A tryptophan on a short strand, just past two closely spaced cysteines, is the landmark of this site on HupI, a probable rubredoxin from Rhizobium leguminosarum bv. viciae.

Target sequence: MSAFENFGKRETVSDDRMECGICWHVYDPAEGDPVWQIPPGTPFSNLTEDWRCPNCDALQSKFMRLGDGR

Starting antibody Fv: VH: QVQLVESGGGVVRPGRSLRLSCAASGFTFDDYSMNWVRQAPGKGLEWVAYITQYSEFIYYRDSVKGRFTISRDDSKNTLYLQMNSLRTEDTAVYYCARNSRVYDGRRPTGRKMDVWGLGTTVTVSS VL: DIVMTQSPLSLSVTPGEPASISCRSSQSLLNLYGYNALDWYLQKPGHSPQLLIYLASERDSGVPDRFSGSGSGTEYTLKISRVEAEDVGVYYCMQSFPLPLTFGQGTKLEIK

Predicted structure:
């Protein structure tokens, strides 16, 4: 069984990359967001509540956790 | 080796339902977002619906919203399109297509529909 | 919705000669990464579509180098340097961002 089925997936982990479901832009905490002046090291959960996808203006609710890259 | 095969098409009267299936093989299905695209006889391509990995987000073209339901069963490597309240303008060949991420180094920069199924024909007529 | 407009809608080309197909979008397709979200597909007679070009200019795996894409913003071109018999079919441009995805009308290429 998956090591994370019941435990590790309750909240966005601070290092998780987040992918916009509309335009596929990736928010990478390691890079931050220079468009919104979000410094490197900022988890997605710590973004200001008015932050939107810099590529397509999508709401934060349209982002999904991106696990391993492929 | 990488393959998508649609099934479930047929001839039905307006107002009826059909469920299309798209069986995936040769790749890790649950890692990919998927589209349905259709083509009316003698016409061009028209995007229908999109579903993300793990079914987190779903989007439809306006003309099918509320009538069609896209879904996936990752344990069966299968994408579905439930088509209710079918209309004559829904007559088309329906294709499923896989999205692959495109990278520049480690940064994803876009997506491409690089694998398409063979299509299944839906005819809606009285 | 982004409107994609192709021209010409049909071509008749002598084998070995070049072909050029234009695609215009109703708004810029430039994404945040500096790439143009414009793809080209070929649908050969009796077949499903196949990807040729993505991000305006990148050839997909296995696509012959006689196919090239160019353009930016709202204007895009697919070129075939020397048309072969196997290139017959309908060419579609498609914007790959944002949703809904939209296609051009198609350009039918025939051998003269």
């Amino acid at each position: 069984m998956s090591a994370f089925e019941n435990f590790g997936k309750r909240e966005t982990v601070s290092d998780d990359r987040m992918e916009c479901g509309i335009c596929w832009h990736v928010y990478d905490p390691a890079e931050g967001d220079p468009v919104w002046q979000i410094p490197p090291g900022t988890p997605f959960s710590n973004l200001t509540e008015d932050w939107r996808c810099p590529n397509c203006d999508a709401l934060q609710s349209k982002f999904m956790r991106l696990g391993d890259g492929r | 080796q990488v393959q998508l095969v649609e099934s479930g098409g047929g001839v039905v009267r307006p107002g009826r339902s059909l469920r299309l299936s798209c069986a995936a093989s040769g790749f890790t299905f649950d890692d990919y977002s998927m589209n349905w695209v259709r083509q009316a006889p003698g016409k061009g391509l028209e995007w229908v619906a999109y579903i993300t990995q793990y079914s987190e987000f779903i989007y439809y073209r306006d003309s099918v919203k509320g009538r069609f339901t896209i879904s996936r069963d990752d344990s069966k490597n299968t994408l579905y399109l439930q088509m209710n309240s079918l209309r004559t303008e829904d007559t088309a060949v329906y294709y499923c297509a896989r999205n692959s991420r495109v990278y520049d180094g480690r940064r994803p920069t876009g997506r491409k529909m690089d694998v398409w199924g063979l299509g299944t024909t839906v005819t809606v007529s009285s | 919705d982004i409107v994609m407009t192709q021209s010409p809608l049909s071509l008749s080309v002598t084998p070995g000669e070049p072909a050029s197909i234009s695609c215009r979008s109703s708004q810029s397709l430039l994404n945040l990464y500096g790439y143009n979200a414009l793809d080209w597909y070929l649908q050969k007679p009796g077949h499903s579509p196949q990807l040729l070009i993505y991000l305006a200019s990148e050839r997909d795996s296995g696509v012959p180098d006689r196919f090239s894409g160019s353009g930016s913003g709202t204007e895009y071109t697919l070129k075939i340097s020397r048309v072969e018999a196997e290139d017959v079919g309908v060419y579609y441009c498609m914007q790959s961002f944002p949703l809904p995805l939209t296609f051009g009308q198609g350009t039918k290429l025939e051998i003269k």

Every structure and every verdict on binding here comes from computation, not measurement. Antibody residues carry H: (heavy) or L: (light) and are numbered sequentially along each chain; target residues have no prefix. Each variant is built on the running best, initially the starting design.

Problem: What's the likely effect of H:Y59M in CDR-H2? The starting design has no reliable placement on the target, so the tyrosine's contacts are unknown.

Solution: Likely no real change. Trading the ring for a flexible chain leaves the placement uncertain, and the swap is not kept.

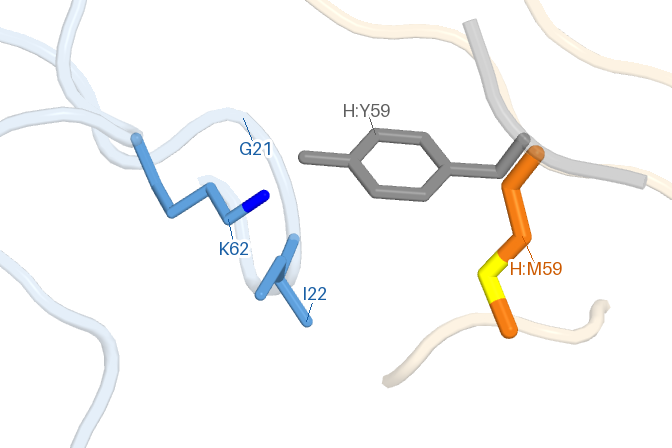
H:Y59M near Gly21, Ile22 and Lys62, with the old side chain gray, the new one orange and target residues blue. These views use one predicted model apiece and draw its polar contacts as dashes; the discussion ignores those that don't recur across predictions.

Problem: H:T28D puts an acid in place of a CDR-H1 threonine with unknown partners. Is this variant a stronger binder than the running best, or a weaker one?

Solution: Neither; it is predicted to bind about equally. The added charge settles no binding mode, and threonine stays.

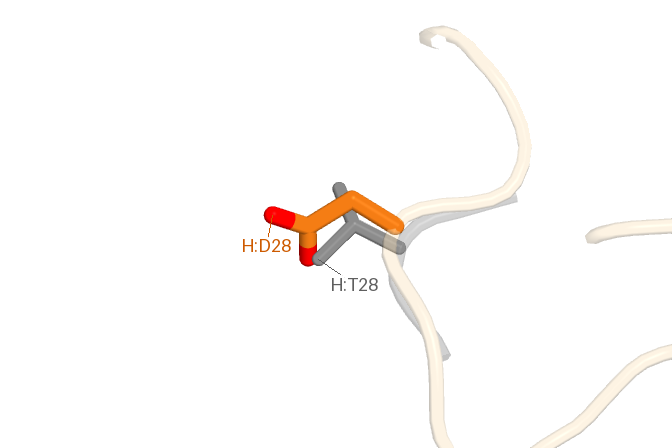
H:T28D, with no target residue near enough to draw.

Problem: H:Y103Q replaces a CDR-H3 tyrosine, also without assigned contacts. Explain whether the variant gains or loses affinity.

Solution: It loses predicted affinity and is dropped. The ring may offer useful surface, but no dependable structure confirms this.

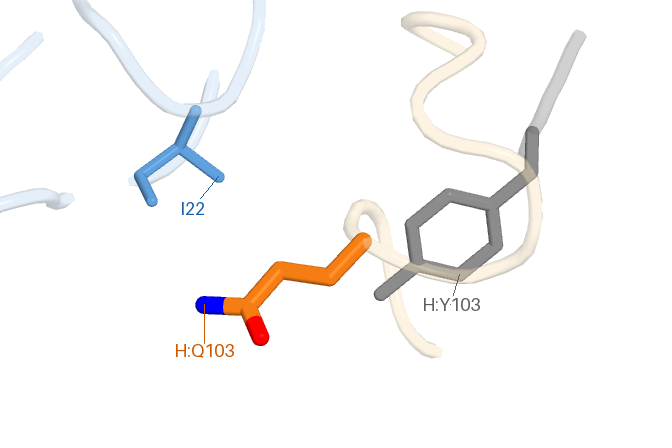
H:Y103Q near Ile22, with the old binder overlaid on the new pose.

Problem: What's the likely effect of H:R106D, a charge reversal at a CDR-H3 arginine whose contacts are unresolved?

Solution: Likely little change. The complex remains ill defined, and the starting design stands.

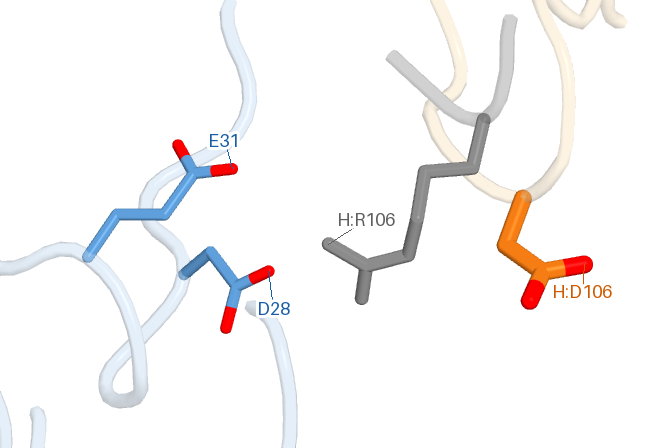
H:R106D with Asp28 and Glu31.

Problem: H:R107N replaces the next arginine, equally unplaced, with a short amide. Is the variant a stronger or a weaker binder?

Solution: A weaker one, by prediction. There are no trustworthy contacts to explain why, and the swap is discarded.

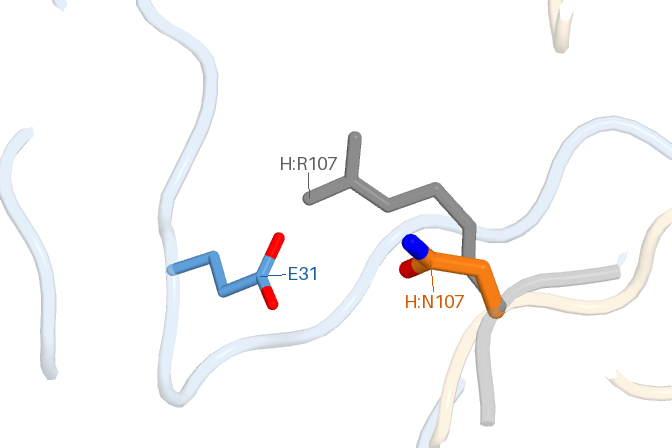
H:R107N with Glu31.

Problem: H:R107M/L:P98Q changes that same arginine and a CDR-L3 proline, neither with known partners. Does affinity rise or fall?

Solution: Predicted affinity rises greatly, and this becomes the running best. The antibody now adopts a defined position, with H:Met107 against Val26 and L:Gln98 against Ile22 and Cys23. Methionine plausibly suits the nonpolar valine, while removing proline may let CDR-L3 adjust its backbone. Neither swap can be credited alone.

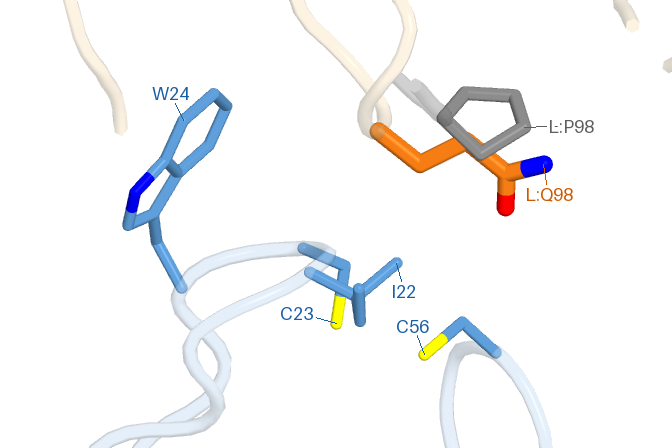
L:P98Q with Ile22, Cys23, Trp24 and Cys56.

Problem: In CDR-L1, L:Tyr33 rests on His25 and hydrogen-bonds to the Val26 backbone. What's the likely effect of L:Y33N?

Solution: Likely a gain in binding, and the swap is carried forward. Asparagine makes no lasting target contact, so contacts do not explain the gain. Perhaps the bulky ring costs more to accommodate than it returns.

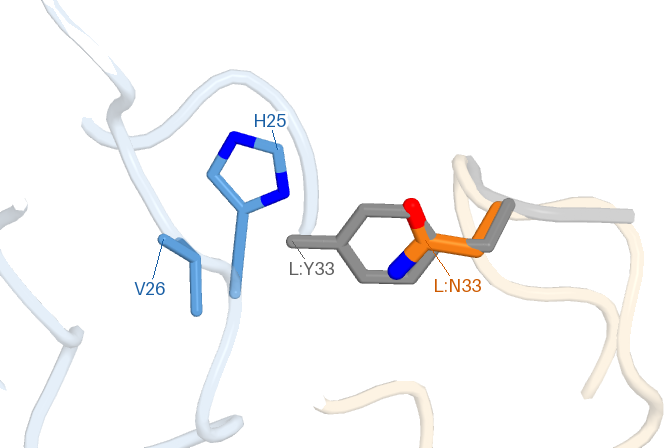
L:Y33N with His25 and Val26.

Problem: H:Arg101 in CDR-H3 forms a salt bridge with Glu19, lies against Leu66 and Arg70, and hydrogen-bonds to the Gly69 backbone. L:Ser96 in CDR-L3 grazes Trp24. Is H:R101K/L:S96N a stronger or a weaker binder?

Solution: It is modelled as weaker and set aside. Lysine keeps the salt bridge and the Arg70 contact but loses Leu66 and Gly69, and H:Phe57 parts from Lys62. L:Asn96 still only grazes Trp24. Arginine's broad guanidinium group probably supplies more than charge, though either swap could be responsible.

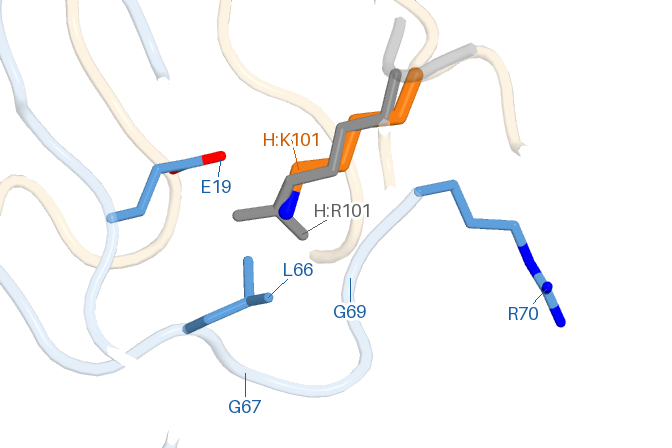
H:R101K with Glu19, Leu66, Gly69 and Arg70.

Problem: L:Leu99 in CDR-L3 presses on Trp24 and shares a backbone hydrogen bond with Ile22. Explain whether L:L99A gains or loses affinity.

Solution: It loses computed affinity, so leucine stays. The backbone bond survives, but alanine cannot reach Trp24. New contacts from H:Tyr50 to Gly21 and from H:Tyr54 to Gly67 and Gly69 apparently fail to repay the lost hydrophobic packing.

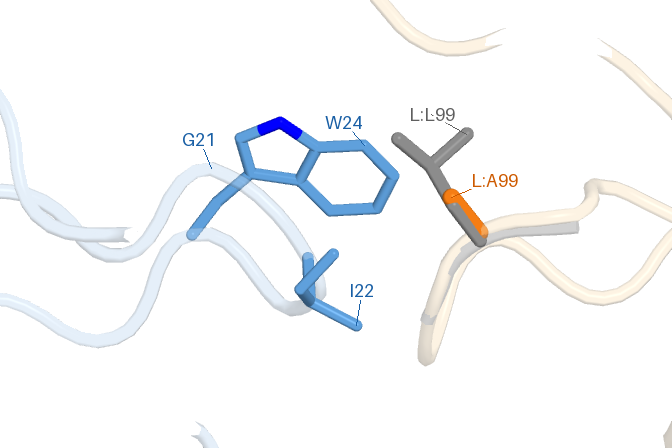
L:L99A with Gly21, Ile22 and Trp24.

Problem: H:Arg111 in CDR-H3 leans on Trp24 and, like H:Arg101, pairs with Glu19. What's the likely effect of H:R101K/H:R111M?

Solution: Likely a loss in binding, and neither swap is kept. Methionine retains Trp24 without the salt bridge, while lysine retains only Glu19. H:Asp31 and H:Tyr32 also release Arg70. Poorer charge pairing and a looser hold on the target's tail may both contribute.

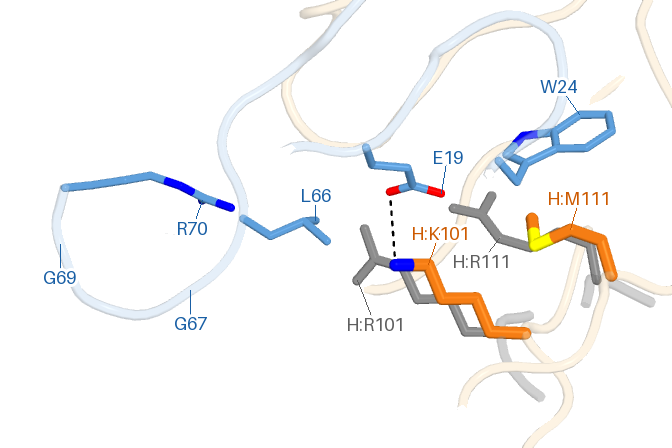
H:R101K/H:R111M with Glu19, Trp24, Leu66 and Arg70.

Problem: H:R111L alone replaces the arginine spanning Glu19 and Trp24. Is this variant stronger or weaker than the running best?

Solution: It is predicted to be weaker, and arginine remains. Leucine still meets Trp24, but the salt bridge disappears, as does the hold of H:Asp31 and H:Tyr32 on Arg70. This isolated swap suggests that nonpolar bulk cannot substitute for a positive charge beside Glu19.

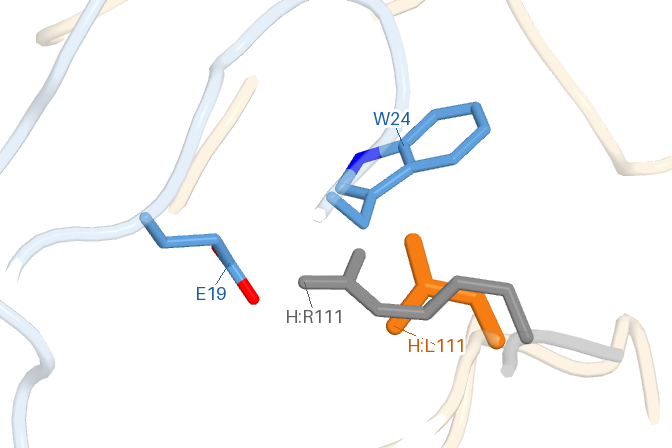
H:R111L with Glu19 and Trp24.

Problem: H:Pro108 in CDR-H3 sits against Val26 and Leu66. L:Leu32 in CDR-L1 nestles among His25, Pro54 and Asn55, its backbone hydrogen-bonding to Asn55. Does H:P108A/L:L32N gain or lose affinity?

Solution: It loses a great deal of predicted affinity and is rejected. The antibody can no longer be placed reliably. Alanine may loosen CDR-H3, and polar asparagine may fill leucine's niche poorly, but their shares cannot be separated.

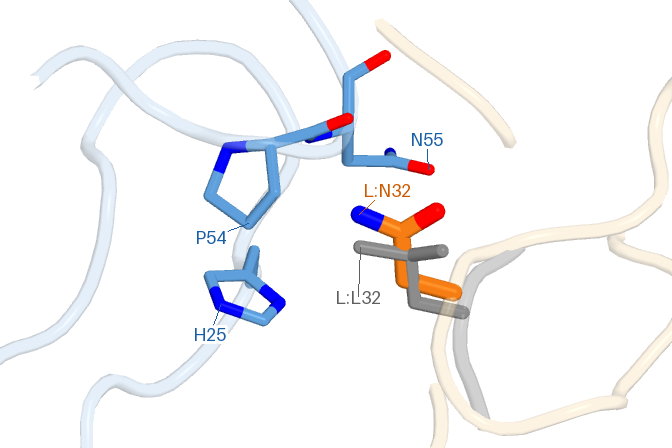
L:L32N with His25, Pro54 and Asn55.

Problem: H:Glu56 in CDR-H2 only brushes Met64 and Arg65, while L:Gln98 lies on Ile22 and Cys23. What's the likely effect of H:E56D/L:Q98K?

Solution: Likely a gain in binding, giving a new running best. H:Asp56 settles against Met64, and L:Lys98 keeps glutamine's partners. The shorter acid may fit more snugly, and lysine's long hydrocarbon stem may suit Ile22; either could account for the gain.

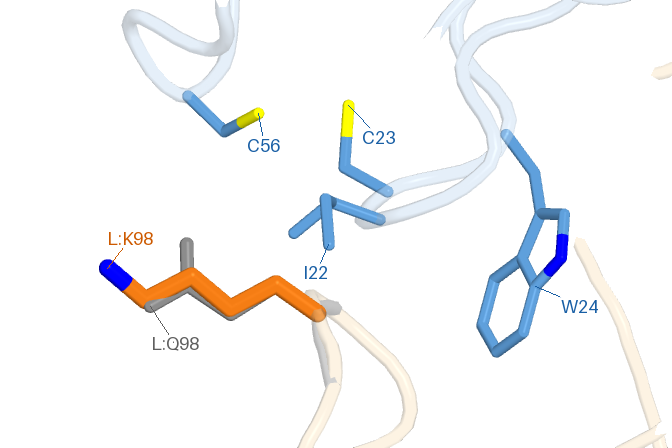
L:Q98K with Ile22, Cys23, Trp24 and Cys56.

Problem: H:M107Y/H:R111F puts aromatic rings where methionine meets Val26 and arginine meets Glu19 and Trp24. Is the variant a stronger or a weaker binder?

Solution: Weaker binding is expected, so the running best stands. Tyrosine trades Val26 for a hydrogen bond to Glu31, and phenylalanine keeps only Trp24. H:Asp56 gains a salt bridge with Arg10. Arg70 bonds to H:Tyr103 but leaves H:Asp31 and H:Tyr32 and nears the like-charged H:Arg101. The missing Glu19 bridge is a plausible cause, matching the other H:Arg111 swaps, while tyrosine's own effect is unknown.

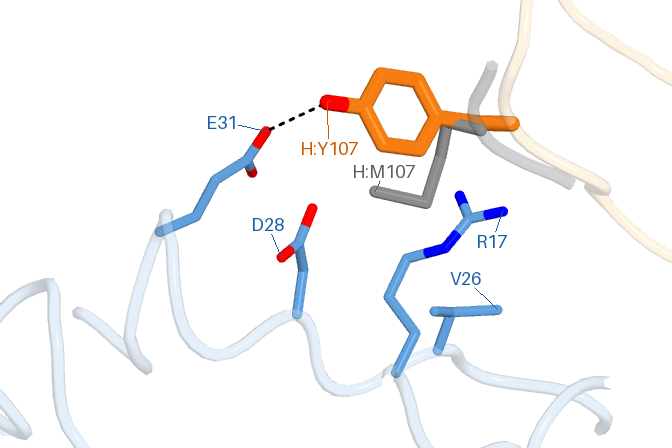
H:M107Y with Arg17, Val26, Asp28 and Glu31.

Problem: H:Phe57 in CDR-H2 covers Gly21, Ile22, Lys62 and Met64. Explain whether H:F57I gains or loses affinity.

Solution: It loses modelled affinity, and phenylalanine stays. Isoleucine keeps the other partners but misses Ile22, while H:Thr52 picks up Met64. The flat ring probably spans this patch better than a smaller, branched chain.

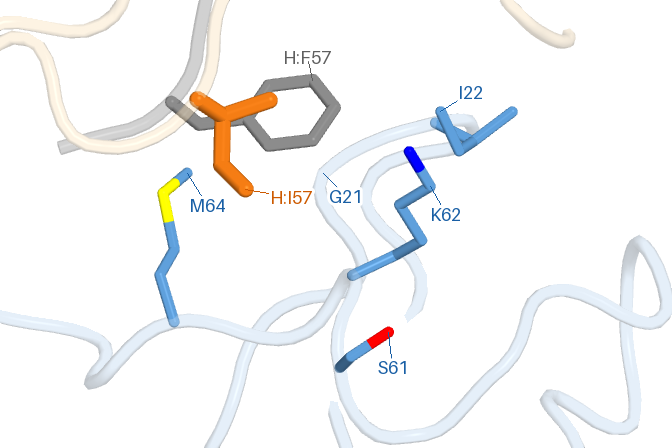
H:F57I with Gly21, Ile22, Lys62 and Met64.

The overall best design carries H:E56D/H:R107M/L:Y33N/L:P98K. It is predicted to bind far better than the start, with a confidently modelled interface.

Final sequence: VH: QVQLVESGGGVVRPGRSLRLSCAASGFTFDDYSMNWVRQAPGKGLEWVAYITQYSDFIYYRDSVKGRFTISRDDSKNTLYLQMNSLRTEDTAVYYCARNSRVYDGRMPTGRKMDVWGLGTTVTVSS VL: DIVMTQSPLSLSVTPGEPASISCRSSQSLLNLNGYNALDWYLQKPGHSPQLLIYLASERDSGVPDRFSGSGSGTEYTLKISRVEAEDVGVYYCMQSFKLPLTFGQGTKLEIK

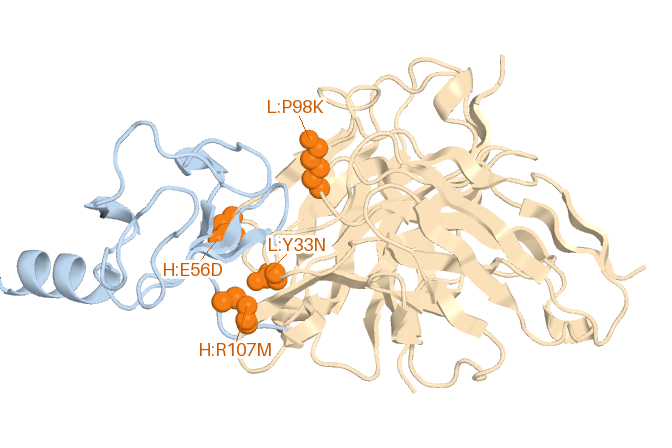
The final complex, with the target pale blue, the binder pale orange and side chains that differ from the start as orange spheres.

Against this target, the predictions favor a binder that surrounds Trp24 and pairs with Glu19. L:Leu99, L:Leu101 and H:Tyr50 supply sizeable hydrophobic surfaces for the tryptophan, with the tyrosine adding a hydrogen bond. Arginine is favored at H:111, where it combines Trp24 packing with a Glu19 salt bridge, and probably at H:101, where it links Glu19 to the target's tail. H:Asp31 and H:Tyr32 hold that tail at Arg70.

Around this core, the predictions favor an aromatic ring at H:57 and, on the evidence of paired swaps, nonpolar H:Met107 and H:Pro108 over Val26, L:Leu32 beside His25 and Pro54, a short acid at H:56 and lysine at L:98. They disfavor shrinking L:Leu99 or H:Phe57, neutralizing H:Arg111, and replacing H:Pro108 and L:Leu32 together with smaller or more polar residues. At L:33 they prefer asparagine to tyrosine, even though the tyrosine touches more of the target.